Biochemist: The target is a bacterial MbtH-like domain-containing protein: MSWDHPDTHFHVVRNEEGQYSIWPDYKTVPAGWESTGFQGGRDECLAHIDTVWTDMRPLSLQRALAGA

The starting nanobody, numbered sequentially, is: QVQLQESGGGLVQAGGSLRLSCAASGGTSSVIRMAWFRQAPGKAREFAAGIKTISGTTDYEDSVKGRFTISRDNAKNTMYLQMNSLKPEDTAVYYCAAYSAEPSELSPSYEESWYWGKGTQVTVSS

Structural biologist: The structures are computed, and each effect on binding reflects a prediction model's assessment of the interface, not a measurement.

Biochemist: What does S55L/Y110H do?

Structural biologist: Predicted binding is reduced. In CDR2, L55 keeps serine's backbone hydrogen bond to target D50 but cannot make the side-chain one. In CDR3, H110 moves to target W33, leaving tyrosine's contacts with target E17, Q19, S60, L61 and A64. Either loss could matter.

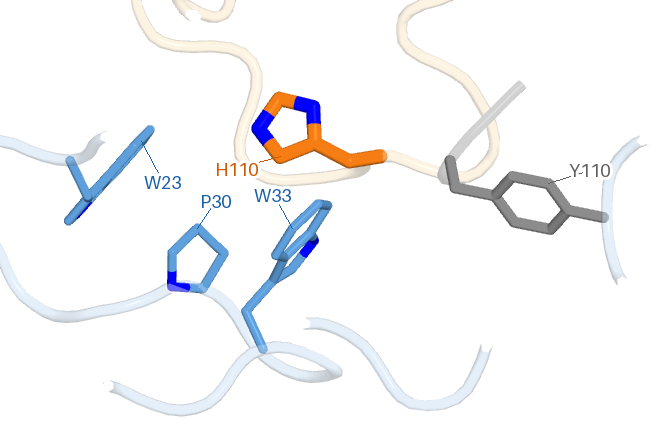
Y110H near target W23, P30 and W33, with the old binder laid onto the new pose (old side chain gray, new orange, target residues blue). Throughout, dashed lines are the polar contacts of just the one model drawn; the discussion ignores those that don't recur across predictions.

Biochemist: And R33K/Y99S/E102V?

Structural biologist: Predicted affinity is far lower, and the nanobody cannot be placed reliably. In the parent sequence, CDR1's R33 hydrogen-bonds to the target backbone at W53 and D55. In CDR3, Y99 bonds to target Y20 and S21, while E102 forms a salt bridge with target R42. Changing these together may remove too much anchoring.

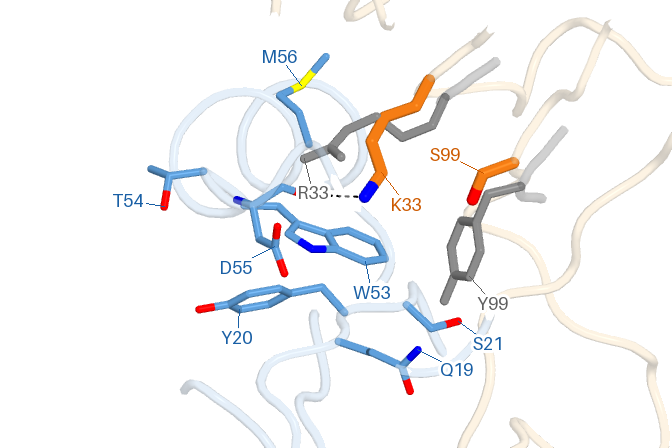
R33K/Y99S with target Q19, Y20, S21 and W53 to M56.

Biochemist: What about I54L/S55Y/D59L in CDR2?

Structural biologist: Predicted binding is essentially unchanged. The substituted residues give up packing on target L46, hydrogen bonds to target D50 and a salt bridge to target R57, respectively. However, the pose shifts, and new salt bridges from binder R33 to D50 and binder E61 to R57 may compensate.

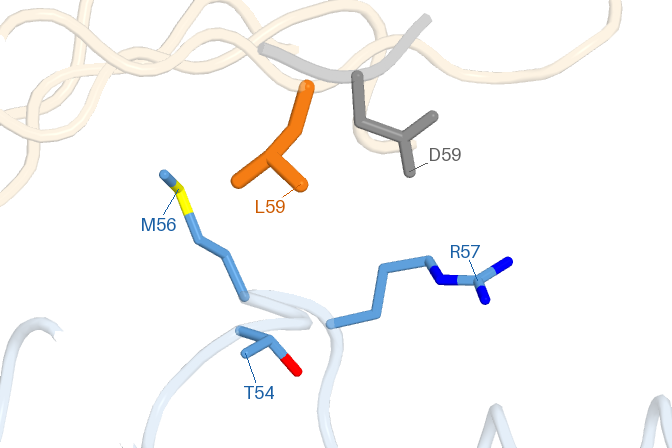
D59L beside target T54, M56 and R57.

Biochemist: How does S29N fare in CDR1?

Structural biologist: The predicted effect is neutral. Serine hydrogen-bonds to target R42, and asparagine does so through its backbone, suggesting that the serine side chain is dispensable.

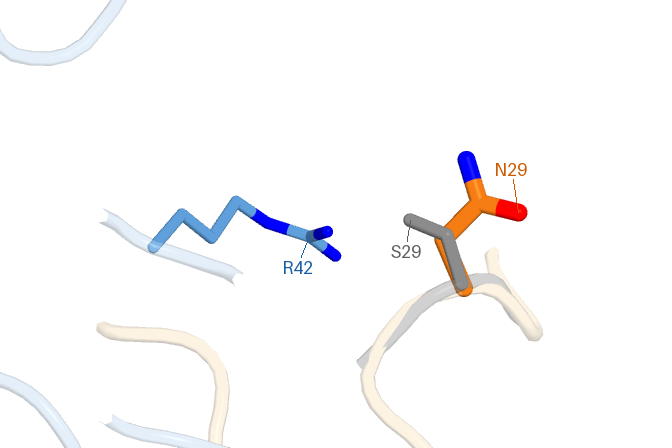
S29N beside target R42.

Biochemist: What happens with I54W/Y99K/P108D?

Structural biologist: Predicted affinity decreases. Binder W54 extends isoleucine's packing to target D43 and A47, but K99 retains only target W53, losing tyrosine's contacts with Q19, Y20 and S21. Position 108 in CDR3 hardly engages the target either way. Losing the aromatic ring and hydroxyl is a plausible, unisolated cause.

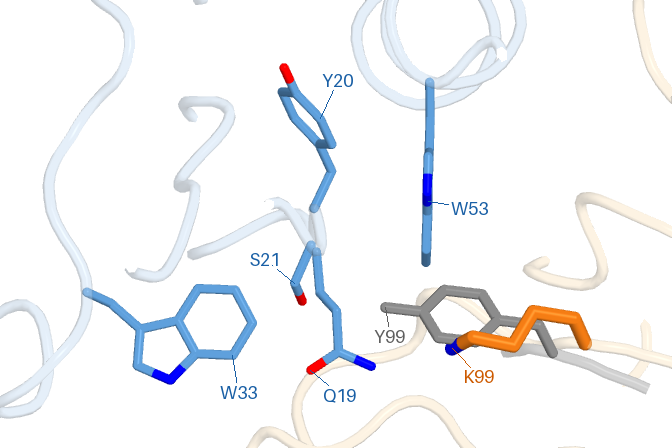
Y99K with target Q19, Y20, S21, W33 and W53.

Biochemist: And I32V/G50I/S104P?

Structural biologist: Predicted binding is improved, making this the parent sequence. In CDR2, glycine barely reaches target M56, whereas isoleucine packs against both M56 and P58. CDR1's V32 loosens its hold on target I49 and W53, and CDR3's P104 brushes target W3, where serine had no steady contact. Filling that hydrophobic space at binder position 50 may help, though the substitutions share the credit.

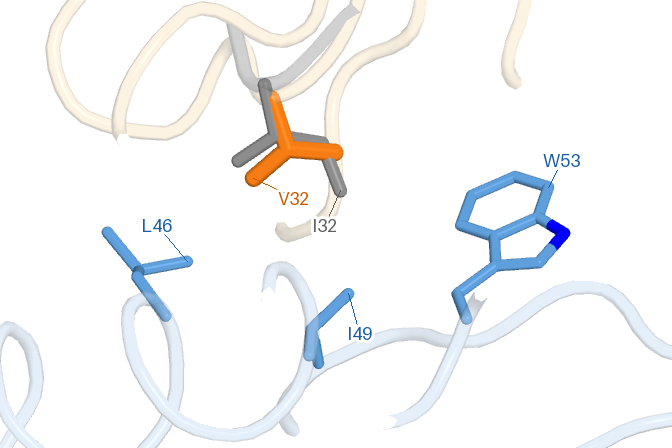
I32V near target L46, I49 and W53.

Biochemist: What does Y99W do alone?

Structural biologist: The nanobody is predicted to bind more weakly. Tryptophan keeps the packing on target Q19 and W53 and the bond to Y20's backbone, but loses packing on Y20 and the hydrogen bond to S21. Binder I50 also leaves target P58. Tyrosine's shape and hydroxyl seem to fit better.

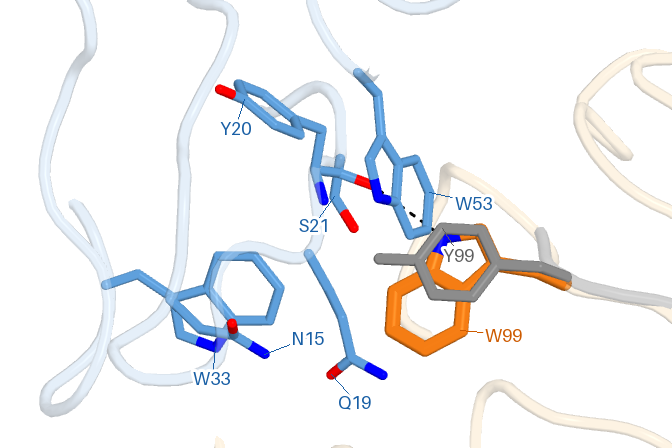
Y99W among target N15, Q19, Y20, S21, W33 and W53.

Biochemist: What about P103R/S113G in CDR3?

Structural biologist: Predicted affinity increases, and both are carried forward. Proline only grazes target W3 and S21, while the longer arginine hydrogen-bonds to S21. G113 gives up serine's faint contact with S21. Binder E102 and L106 also gain packing on target F10 and S21, respectively, so the loop may settle better overall.

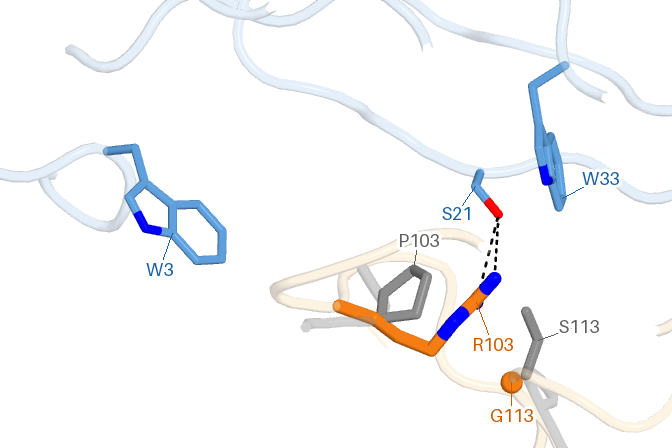
P103R/S113G with target W3, S21 and W33.

Biochemist: And L106P in the same loop?

Structural biologist: The predicted effect is negative. Leucine spans target S21, W23, P30 and W33, whereas proline covers only W23 and P30, and binder R103 switches its bond from S21 to target Q19. Leucine's reach and shape probably suit this largely aromatic patch.

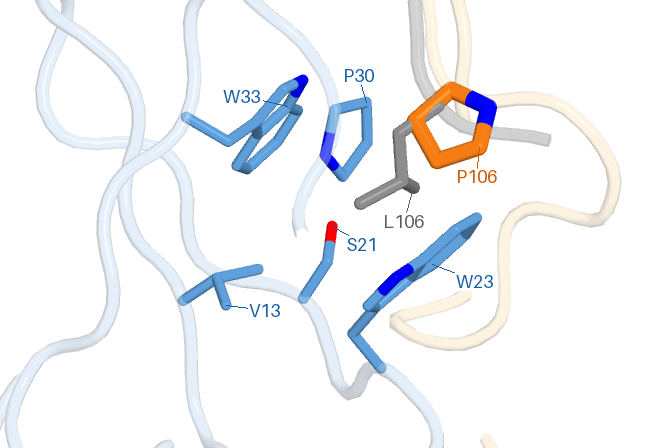
L106P against target V13, S21, W23, P30 and W33.

Biochemist: How does Y99R/L106F/Y110S come out?

Structural biologist: Predicted binding is sharply reduced. Binder R99 preserves the hydrogen bonds to target Y20 and S21 but no longer packs on Y20. F106 holds only target W23. S110 makes only glancing contacts, where the parent's tyrosine packs on target N15 and E17 and bonds to Q19. The cumulative loss of packing is a likely explanation.

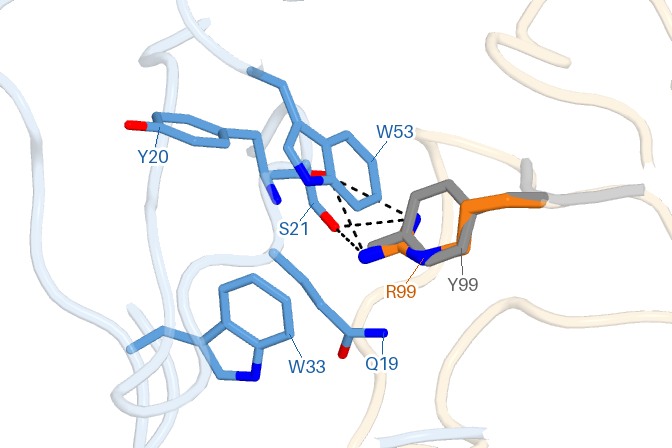
Y99R with target Q19, Y20, S21, W33 and W53.

Biochemist: What about K52E/S55G/T57V in CDR2?

Structural biologist: Predicted affinity is lower. Binder K52 donates hydrogen bonds to the target backbone at D50 and W53; glutamate loses them and puts a negative charge beside D50. G55 lacks serine's side-chain bond to D50, and V57 loosens threonine's contact with target M56. Charge repulsion may well contribute.

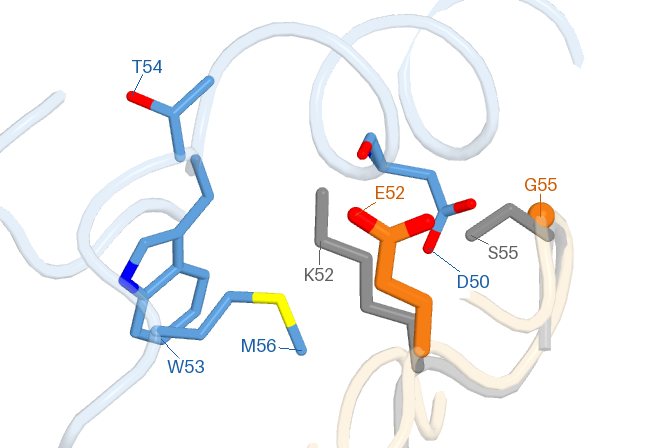
K52E/S55G near target D50, W53, T54 and M56.

Biochemist: And Y110I?

Structural biologist: This is predicted to bind more tightly and becomes the parent sequence. Isoleucine keeps the packing on target E17 and the backbone hydrogen bond to Q19, trading target N15 for S60 and L61. A compact hydrophobic side chain seems to sit well against that helix.

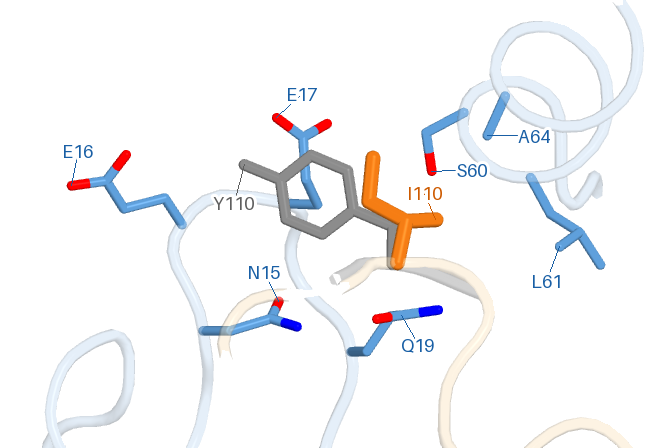
Y110I among target N15, E16, E17, Q19, S60, L61 and A64.

Biochemist: What does I50L/I54L/Y99W do?

Structural biologist: Predicted affinity decreases. Binder L50 preserves isoleucine's contacts, and L54 exchanges target L46 for A47. W99 adds packing on target W33 but again lacks the S21 hydrogen bond, while binder I110 loses target L61. Given its earlier result alone, tryptophan is a reasonable suspect.

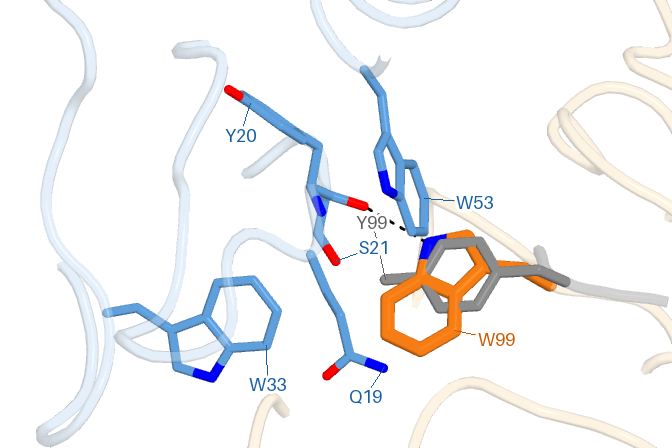
Y99W with target Q19, Y20, S21, W33 and W53.

Biochemist: How about R103L?

Structural biologist: Predicted binding is reduced. In this parent, arginine only skims the target, while leucine packs on target W33. That gain does not explain the outcome, though the accompanying loss of binder I110's contact with target L61 might.

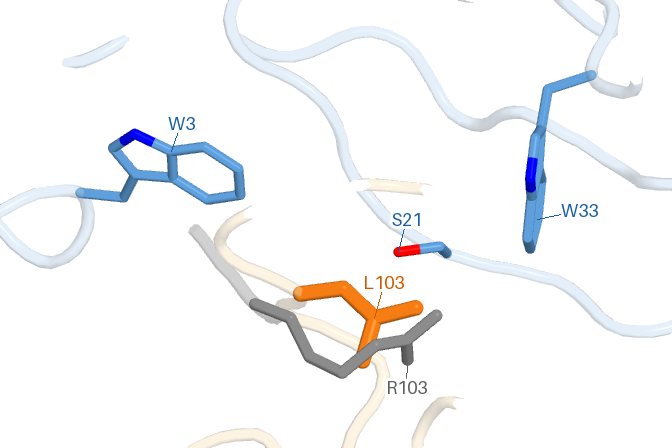
R103L near target W3, S21 and W33.

Biochemist: And P104E?

Structural biologist: Predicted affinity stays about level. Proline by now packs on target W3, whereas glutamate only brushes target W23 and K27. Binder E102 also leaves W3 but escapes the like charge of target D4, so the effects may cancel. Proline stays.

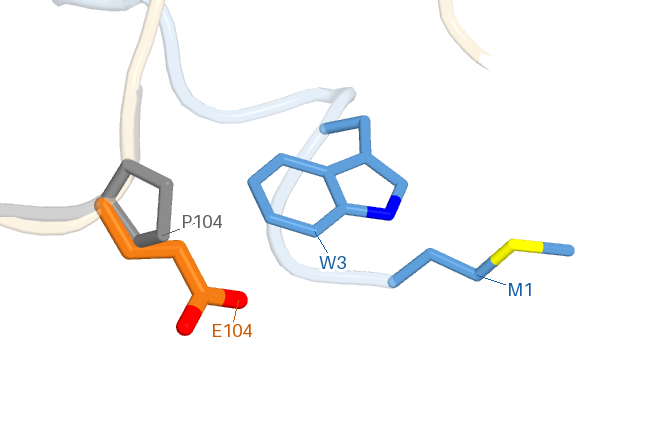
P104E near target M1 and W3.

Biochemist: What happens with S30N/R33G/E105Y?

Structural biologist: The predicted effect is negative. CDR1's N30 trades serine's packing on target L46 for a hydrogen bond to R42, and CDR3's position 105 barely meets target W23 either way. G33 loses arginine's bonds to the target backbone and its packing on W53 and M56, probably the main cost. Binder F47 and I50 also lose target P58.

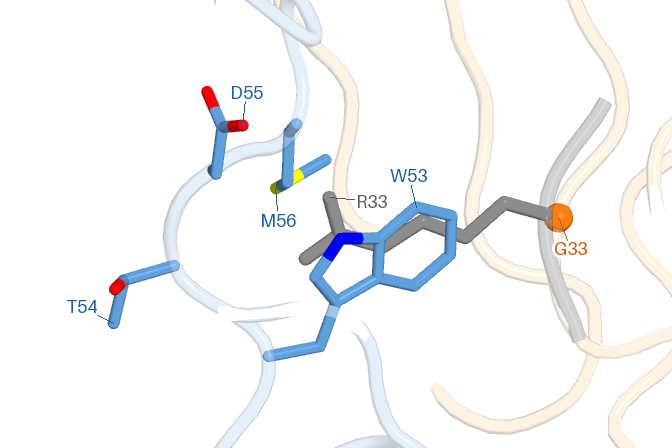
R33G beside target W53, T54, D55 and M56.

Biochemist: Which design is best overall?

Structural biologist: The one carrying I32V/G50I/P103R/S104P/Y110I/S113G, with a confidently modelled interface and far higher predicted affinity than the start: QVQLQESGGGLVQAGGSLRLSCAASGGTSSVVRMAWFRQAPGKAREFAAIIKTISGTTDYEDSVKGRFTISRDNAKNTMYLQMNSLKPEDTAVYYCAAYSAERPELSPSIEEGWYWGKGTQVTVSS

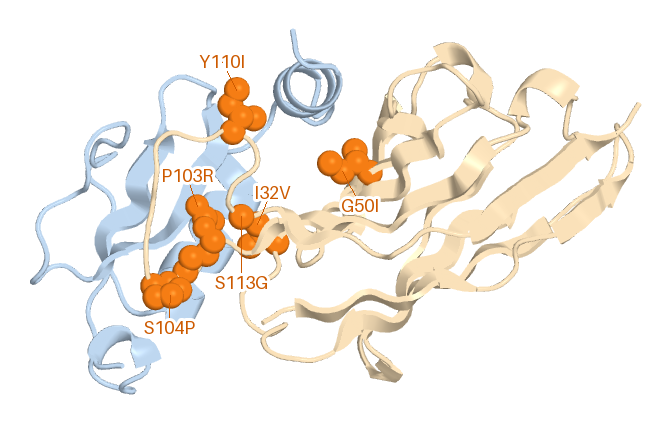
The final complex, with the target pale blue, the binder pale orange and the side chains that differ from the start as orange spheres.

Biochemist: What does this target want from a binder?

Structural biologist: In CDR3, the predictions favor tyrosine at 99 to pack on target Y20 and W53 and bond to S21, leucine at 106 across target W23, P30 and W33, and isoleucine at 110 against target S60 and L61. Arginine is preferred to leucine at 103. Binder A101 pairs with the backbone of target I22, and E102 forms a salt bridge with target R42.

With less certainty, since these substitutions come in groups, they favor isoleucine at binder position 50 over target M56 and P58, and hydrogen-bond donors R33 and K52 facing the target backbone around W53. Framework residues F37, F47 and W116 cover the target's stretch from P58 to L65, though no round varies them.

Binder positions 29 and 104 look tolerant. The predictions argue against tryptophan at 99 and proline at 106 and, more tentatively, against shortening R33 or placing an acidic side chain at 52 beside target D50.